Nanobody designs against a RelE/ParE family toxin

The binder covered a mostly helical surface of a type II toxin-antitoxin RelE/ParE family toxin from Acidobacteriota, together with a strand near the toxin's N-terminus. All structures and outcomes described here were computed, not measured.

Target sequence: MATHLIYEGRLFKIYAWKEKDSCQVLDFLSKLDEESNNDSKRLVYLIQRTASVGIIKNERQSRLLENGIYEFKAPNTSRILYFFDKGSIIICTHGFGGKHGAGKTVKKEIERATEIKDRYLRGKNDVKNKKQK

Starting nanobody (VHH) sequence: QVQLVESGGGLVQAGGSLRLSCAASGRTHSIFRMGWFRQAPGKERESVAAIYVFGGGTHYADSVKGRFTISRDNSKNTVYLQMNSLKPEDTAVYYCAARDLFLQPDPDEYDYWGQGTQVTVSS

Here is the predicted structure of the unmutated complex.
């Protein structure tokens, strides 16, 4: 299990899923920034707002998809998928959209986020459930 | 709140090399871009090199491409600038800068700056 704290607000701590030495959410946001794509600023705002004020009710900006996976959505089609964990924690799984997710359907991205969620939860259970021999 | 401390500056003959270091401390978890800038007396501060903390993408000013290399040591929260084939026109105060993901008001602006380290290249 590997996560990287990216923002701590009054209501939630926001983490990004990390694969070894790579954090796809931060890579994605960095690429949007390098391209001068304002979606990076919108996605950062939505993260901050959710951490500070709570669940965003405007479905154009954030909504529940399926399997407990939510989305942050920016005007130029960039999205970050996320889910909640106990202890006022949010885990962002990955970002996609615009040029960086071309050719993939939203359904496939939900499946990817669900797999990450399952891996996250299994990692927590494996640590808690060590058996005595 | 992030603090940046540069080191490694000094006097060097033309054609020589120096390695600058920038150690970052404090709340660094949301720093996603770091860079080096320089300012010669009477001139505007200019970008030299930049690195993205994740993914490792780099950018260089045309005047230093092929001579300077920016790199990062994740374990030490430290960014380096290896300067080779130094020229008298590289003489400047060199500044380390860092950009926070959640304090990005404009593109290309940096949120934290070091105090600078002098590099002097003699003929």

Residues are numbered sequentially along each chain, without an antibody numbering scheme. On the target, the strand supplied His4 to Tyr7, one helical stretch supplied Leu26, Leu29 and the acidic Asp27, Asp33 and Glu34, and another supplied Lys41, Val44, Ile47 and Gln48. All mutations were in the binder, and each design was built on and compared with the running best.

Design 1. When Y52A+R99Y was introduced into the starting nanobody, predicted binding declined sharply. Tyr52 in CDR2 had rested against target Ser30 and Glu34, and Arg99 in CDR3 had formed a salt bridge with target Asp33. The mutations removed a ring and a positive charge, but the complex could not be modelled reliably, and their effects could not be separated.

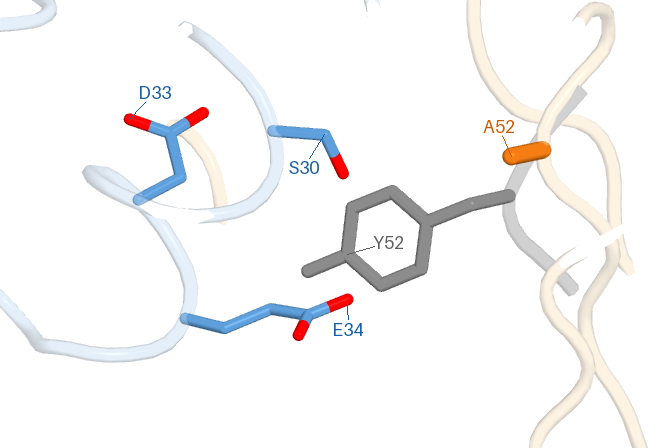
Y52A near target Ser30, Asp33 and Glu34, with the old side chain in gray, the new one in orange and target residues in blue. Throughout, dashed lines are the polar contacts of just the one model drawn; the text goes by what most predictions agree on, which may be fewer bonds.

Design 2. Swapping in F54Q+P105D gave a weaker predicted binder. Phe54 in CDR2 had lain against target His4, Cys23 and Leu26, while Pro105 in CDR3 had made a backbone hydrogen bond to target Lys41. No dependable pose emerged. Glutamine may have suited the largely nonpolar patch poorly, though the aspartate could also have been responsible.

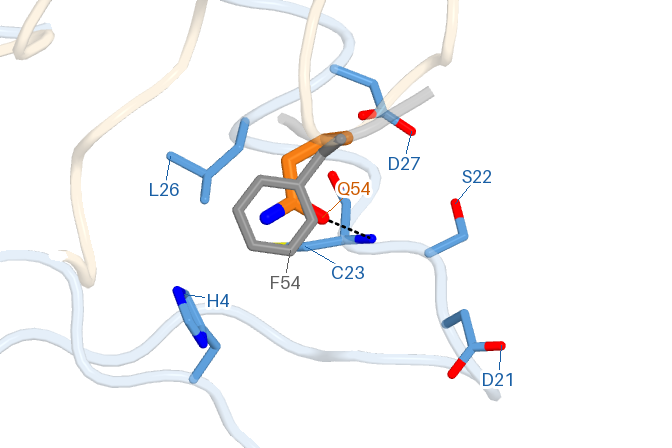
F54Q near target His4, Cys23, Leu26 and Asp27.

Design 3. The computed verdict on S30R+Y52Q was a large loss in affinity. The binder's Ser30 in CDR1 had only grazed target Ile6, whereas Tyr52 had covered target Ser30 and Glu34. With the new pose uncertain, either the added bulk of arginine or the missing ring could have been the cause.

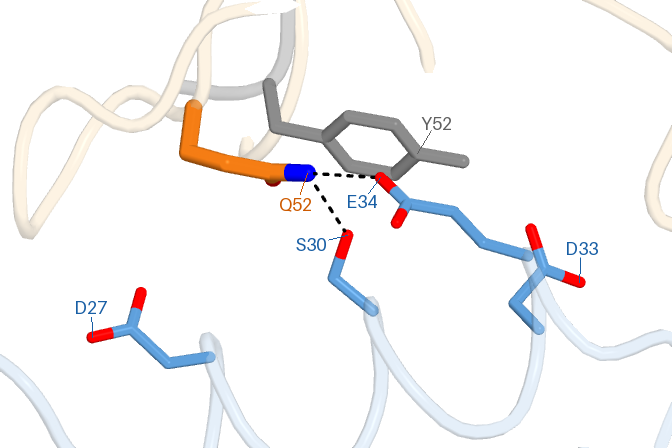
Y52Q near target Asp27, Ser30, Asp33 and Glu34.

Design 4. Predicted affinity for the F102W variant went down. Phe102 in CDR3 had nestled among target Ile6, Tyr7, Val44, Ile47 and Gln48, with its backbone hydrogen-bonded to Gln48. Tryptophan could not be placed with confidence, perhaps because its larger ring did not fit this hydrophobic site.

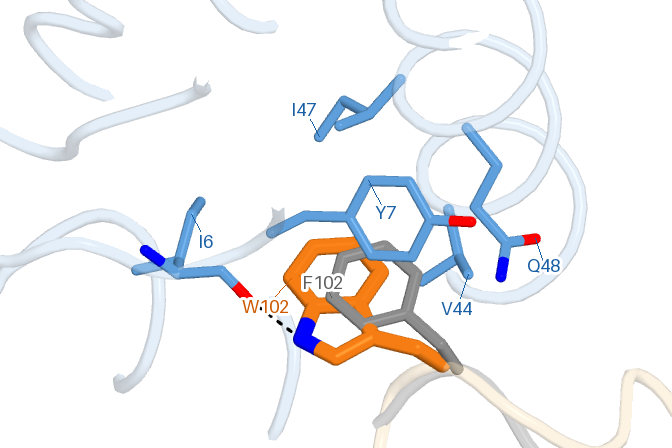
F102W near target Ile6, Tyr7, Val44, Ile47 and Gln48.

Design 5. Y52R improved predicted binding. Where tyrosine had simply rested on target Ser30 and Glu34, arginine formed salt bridges with Asp27 and Glu34 and lay along Ser30 and Lys31. The binder's Arg33 also paired with target Glu34, and Phe54 reached target Ser22. The better charge match apparently outweighed the nearby positive charge of Lys31 and the loss of a backbone hydrogen bond from binder Gly55 to Asp27. This became the running best.

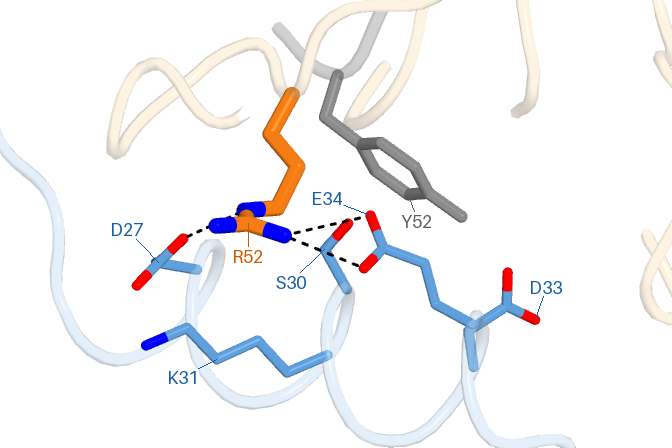
Y52R near target Asp27, Ser30, Lys31, Asp33 and Glu34.

Design 6. When P107I was introduced into the running best, predicted binding held about steady. Pro107 in CDR3 had only brushed target Asp33 and Ser36, and isoleucine found no lasting contact, so little seemed to be gained or lost. The mutation was not kept.

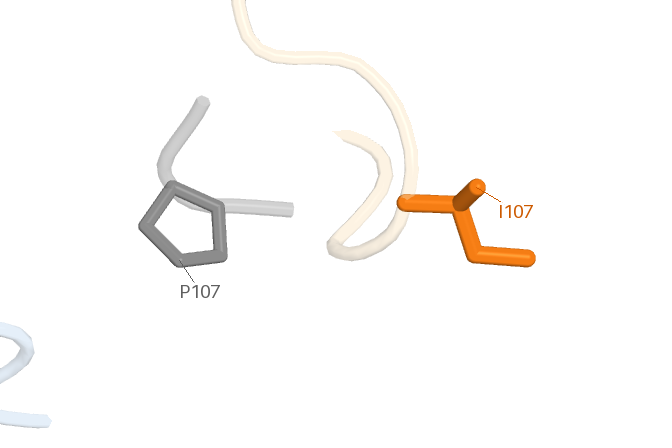
P107I, with the old binder laid onto the new pose and no target residue close enough to be drawn.

Design 7. Swapping in R99Y left a much weaker predicted binder, with no reliable pose. Neutral tyrosine could not reproduce the salt bridge from Arg99 to target Asp33, which suggested that this charge pair anchored CDR3. The same mutation may have accounted for much of the drop in design 1.

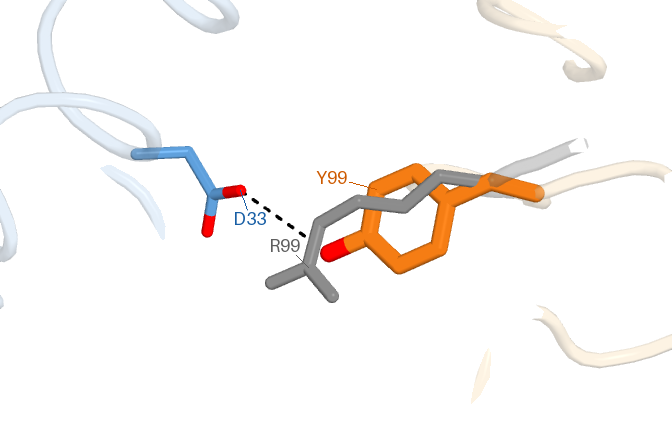
R99Y near target Asp33.

Design 8. The computed verdict on F32T+P105G was a gain in affinity. In CDR1, Phe32 had lain on target Ser30 and Asp33, and the smaller threonine touched Leu26 instead. Gly105 kept proline's backbone hydrogen bond to target Lys41. Nearby, binder Gln104 gained a hydrogen bond to the Lys41 backbone, and Leu101 traded contact with target Val44 for Asp33. Glycine's flexibility may have let CDR3 resettle, but neither mutation could be credited alone. Both were carried forward.

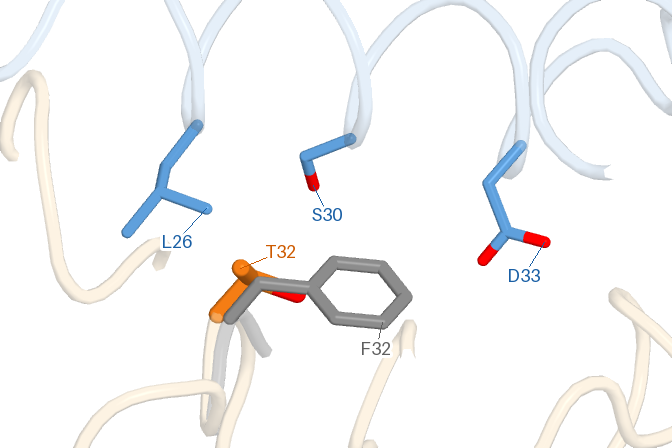
F32T near target Leu26, Ser30 and Asp33.

Design 9. Predicted affinity for the R99E variant went down steeply, and the pose became uncertain. Glutamate put a negative charge where arginine had paired with target Asp33, probably turning attraction into repulsion. As with tyrosine, the result pointed to a need for positive charge here.

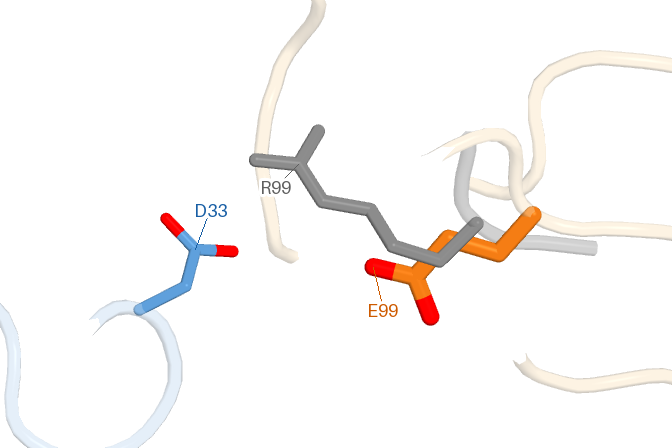
R99E near target Asp33.

Design 10. H29W+F102V greatly weakened predicted binding. His29 in CDR1 had made a backbone hydrogen bond to target His4 and touched Leu5 and Ile6, whereas tryptophan lay on Ile6 and Tyr7 without that bond. Val102 only skimmed target Val44 and Gln48, and binder residues 104 and 105 lost their hydrogen bonds to Lys41. Underfilling the Phe102 site was a plausible cause, though the tryptophan may have contributed.

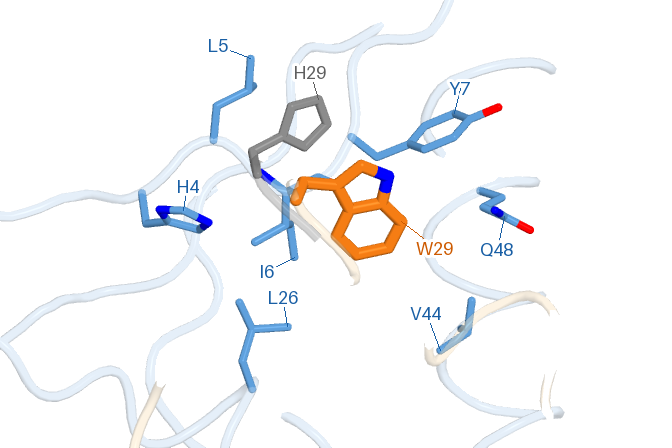
H29W near target His4, Leu5, Ile6 and Tyr7.

Design 11. When H29L+R52Y was introduced into the running best, predicted binding declined. The binder's Leu29 kept the backbone bond to target His4 and the contact with Leu5, but lost Ile6. Tyr52 offered target Glu34 a hydrogen bond in place of a salt bridge. Giving up that charge pair probably cost something, in line with design 5, although the leucine's share was unknown.

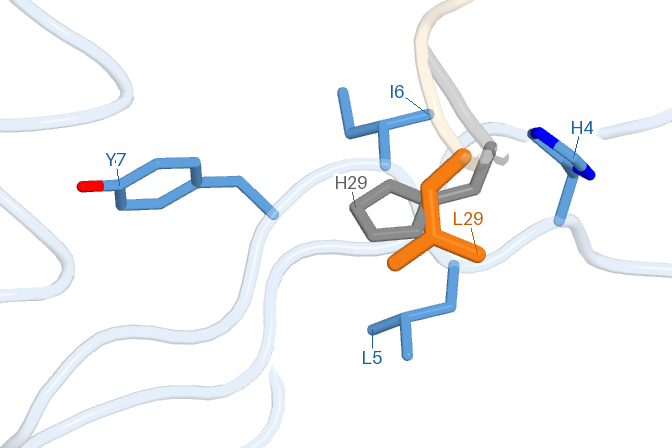
H29L near target His4, Leu5, Ile6 and Tyr7.

Design 12. Swapping in L101R produced a far weaker predicted binder. Leu101 in CDR3 had sat against target Leu29 and Asp33. Arginine left Leu29, touched Val44, formed a salt bridge with Asp33 and hydrogen-bonded to Ser40, while binder Gln104 lost its hold on target Lys41 and Val44. The new polar contacts apparently did not make up for placing a long, charged side chain in a partly hydrophobic spot and disturbing the loop.

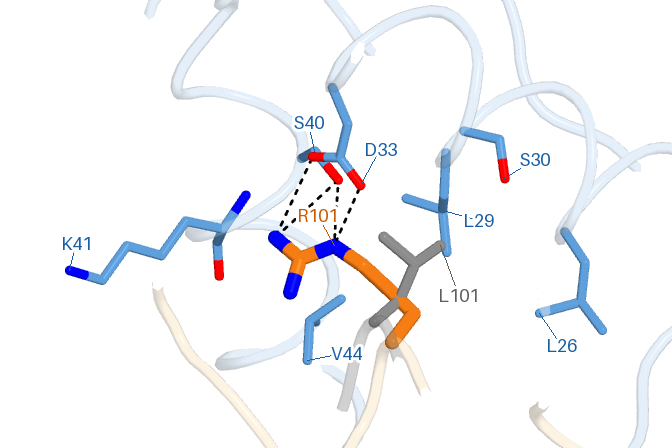
L101R near target Leu29, Asp33, Ser40 and Val44.

Design 13. The computed verdict on P107I, this time in a binder carrying F32T+P105G, was a gain in affinity. Proline had contacted only target Asp33, but isoleucine spread across Asp33, Ser36, Asn37, Asn38 and Lys41. Binder Asp108 also gained a backbone hydrogen bond to Asp33. The contrast with design 6 suggested that the intervening mutations had brought this part of CDR3 within reach of the target. This became the running best.

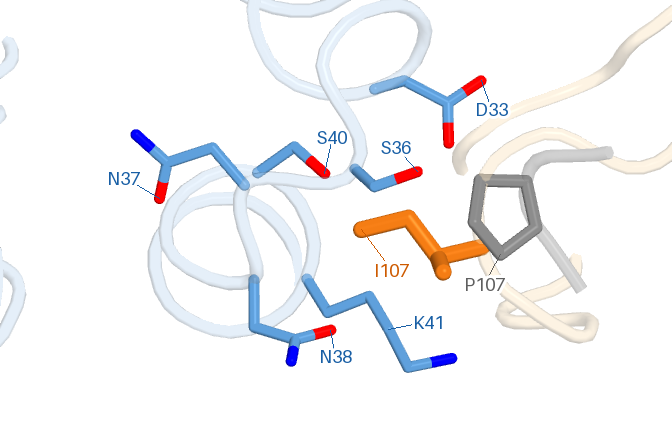
P107I near target Asp33, Ser36, Asn37, Asn38 and Lys41.

Design 14. Predicted affinity for the R33I variant went down sharply. The binder's Arg33 in CDR1 had formed salt bridges with target Asp33 and Glu34, whereas isoleucine scarcely reached Glu34. Leaving these neighboring acids without that positive partner was the likely cause, and binder Phe102 also lost contact with target Ile6.

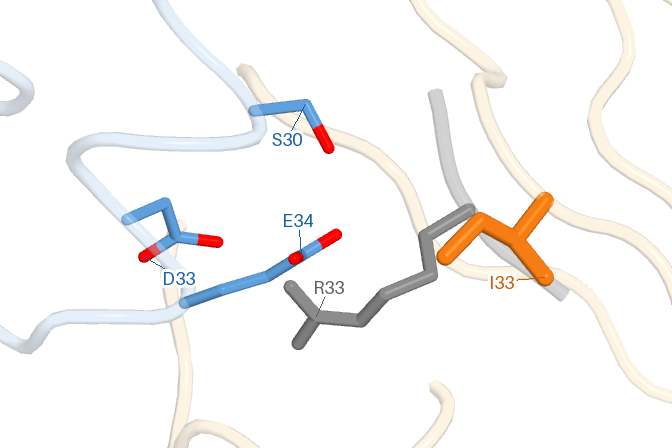
R33I near target Ser30, Asp33 and Glu34.

Design 15. H29M+G55A weakened predicted binding. Met29 preserved the backbone bond to target His4 and the contact with Ile6, and added Leu5. In CDR2, Ala55 pressed on target Asp27, which glycine had hardly touched, and binder Arg52 lost its salt bridge to that residue. The added methyl group may have crowded out the charge pair, but the methionine could not be excluded as a cause.

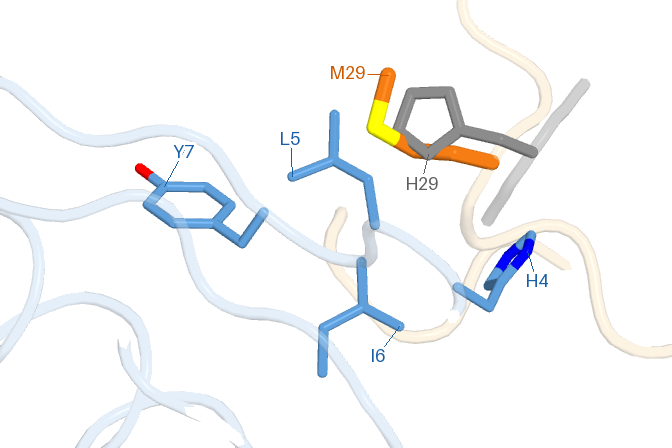
H29M near target His4, Leu5, Ile6 and Tyr7.

Design 16. When G105L was introduced into the running best, predicted binding declined steeply. Glycine's backbone had hydrogen-bonded to target Lys41, but leucine made no consistent contact, and binder Gln104 let go of Lys41 and Val44. A new salt bridge from binder Asp106 to Lys41 did not compensate. Since proline had also made the backbone bond, this turn seemed to depend on a backbone shape that leucine supported poorly.

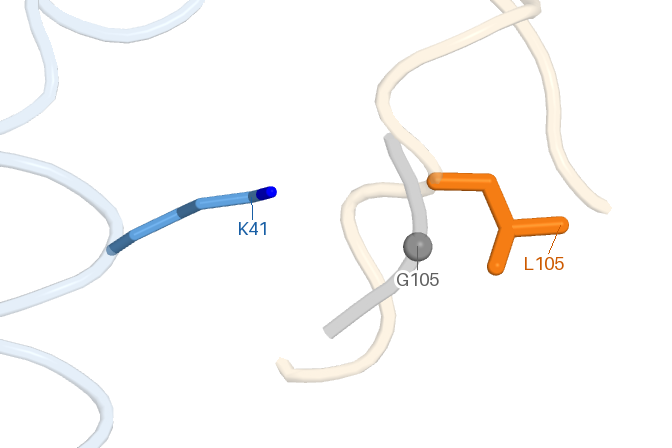
G105L near target Lys41.

Design 17. Swapping in H29S+R52H gave a much weaker predicted binder. Ser29 kept the bond to target His4 and exchanged contact with Ile6 for a hydrogen bond to the Leu5 backbone. His52, shorter than arginine and mostly uncharged, merely touched target Glu34, without bridging to it or Asp27. Binder Arg33 also lost its pairing with target Asp33. The missing salt bridges were a likely cause, though the two mutations were not tested separately.

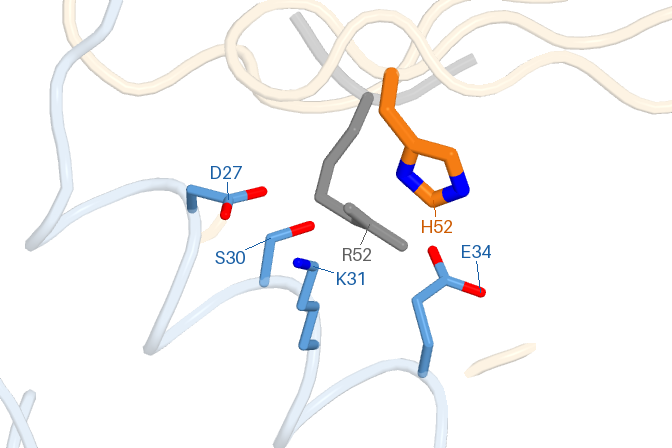
R52H near target Asp27, Ser30, Lys31 and Glu34.

Design 18. The computed verdict on L101Y was a large loss in affinity. Leucine had fitted against target Leu29 and Asp33, but the tyrosine variant yielded no trustworthy pose. Together with the arginine result, this suggested little room for a larger, more polar side chain.

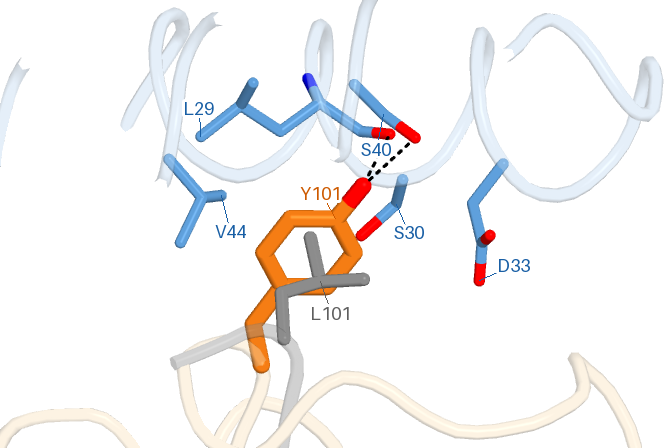
L101Y near target Leu29, Ser30, Asp33, Ser40 and Val44.

The best design overall was design 13, carrying F32T+Y52R+P105G+P107I. Its interface was modelled with confidence, and it was predicted to bind far better than the starting nanobody.

Final sequence: QVQLVESGGGLVQAGGSLRLSCAASGRTHSITRMGWFRQAPGKERESVAAIRVFGGGTHYADSVKGRFTISRDNSKNTVYLQMNSLKPEDTAVYYCAARDLFLQGDIDEYDYWGQGTQVTVSS

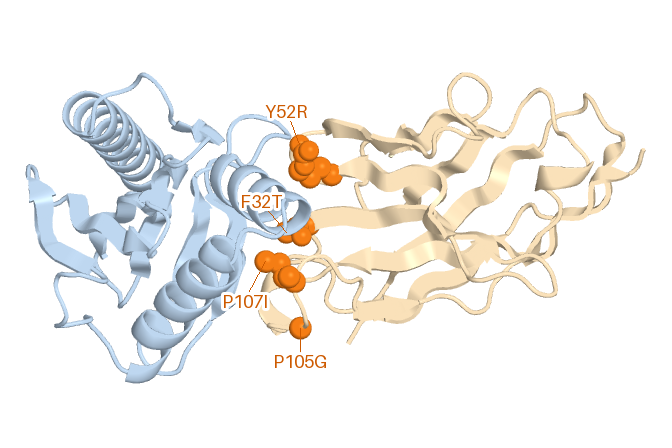
The final complex, with the target in pale blue, the binder in pale orange and side chains that differ from the start as orange spheres.

Against this target, the predictions favored arginines at binder positions 33, 52 and 99, facing the acidic patch of Asp27, Asp33 and Glu34. They also favored closely sized hydrophobic side chains: Phe102 among target Ile6, Tyr7, Val44 and Ile47, Leu101 against target Leu29, and Ile107 over target Ser36 to Asn38 once Thr32 and Gly105 were present. Gly105 went with hydrogen bonds from CDR3 to target Lys41. His29, Phe54 and Gly55 were best left in place, though they were only changed alongside other residues. The predictions disfavored neutralizing or reversing the charge of those arginines, enlarging residues 101 or 102, and putting leucine at 105. Even a new salt bridge brought no predicted benefit when it came at the expense of CDR3's existing contacts.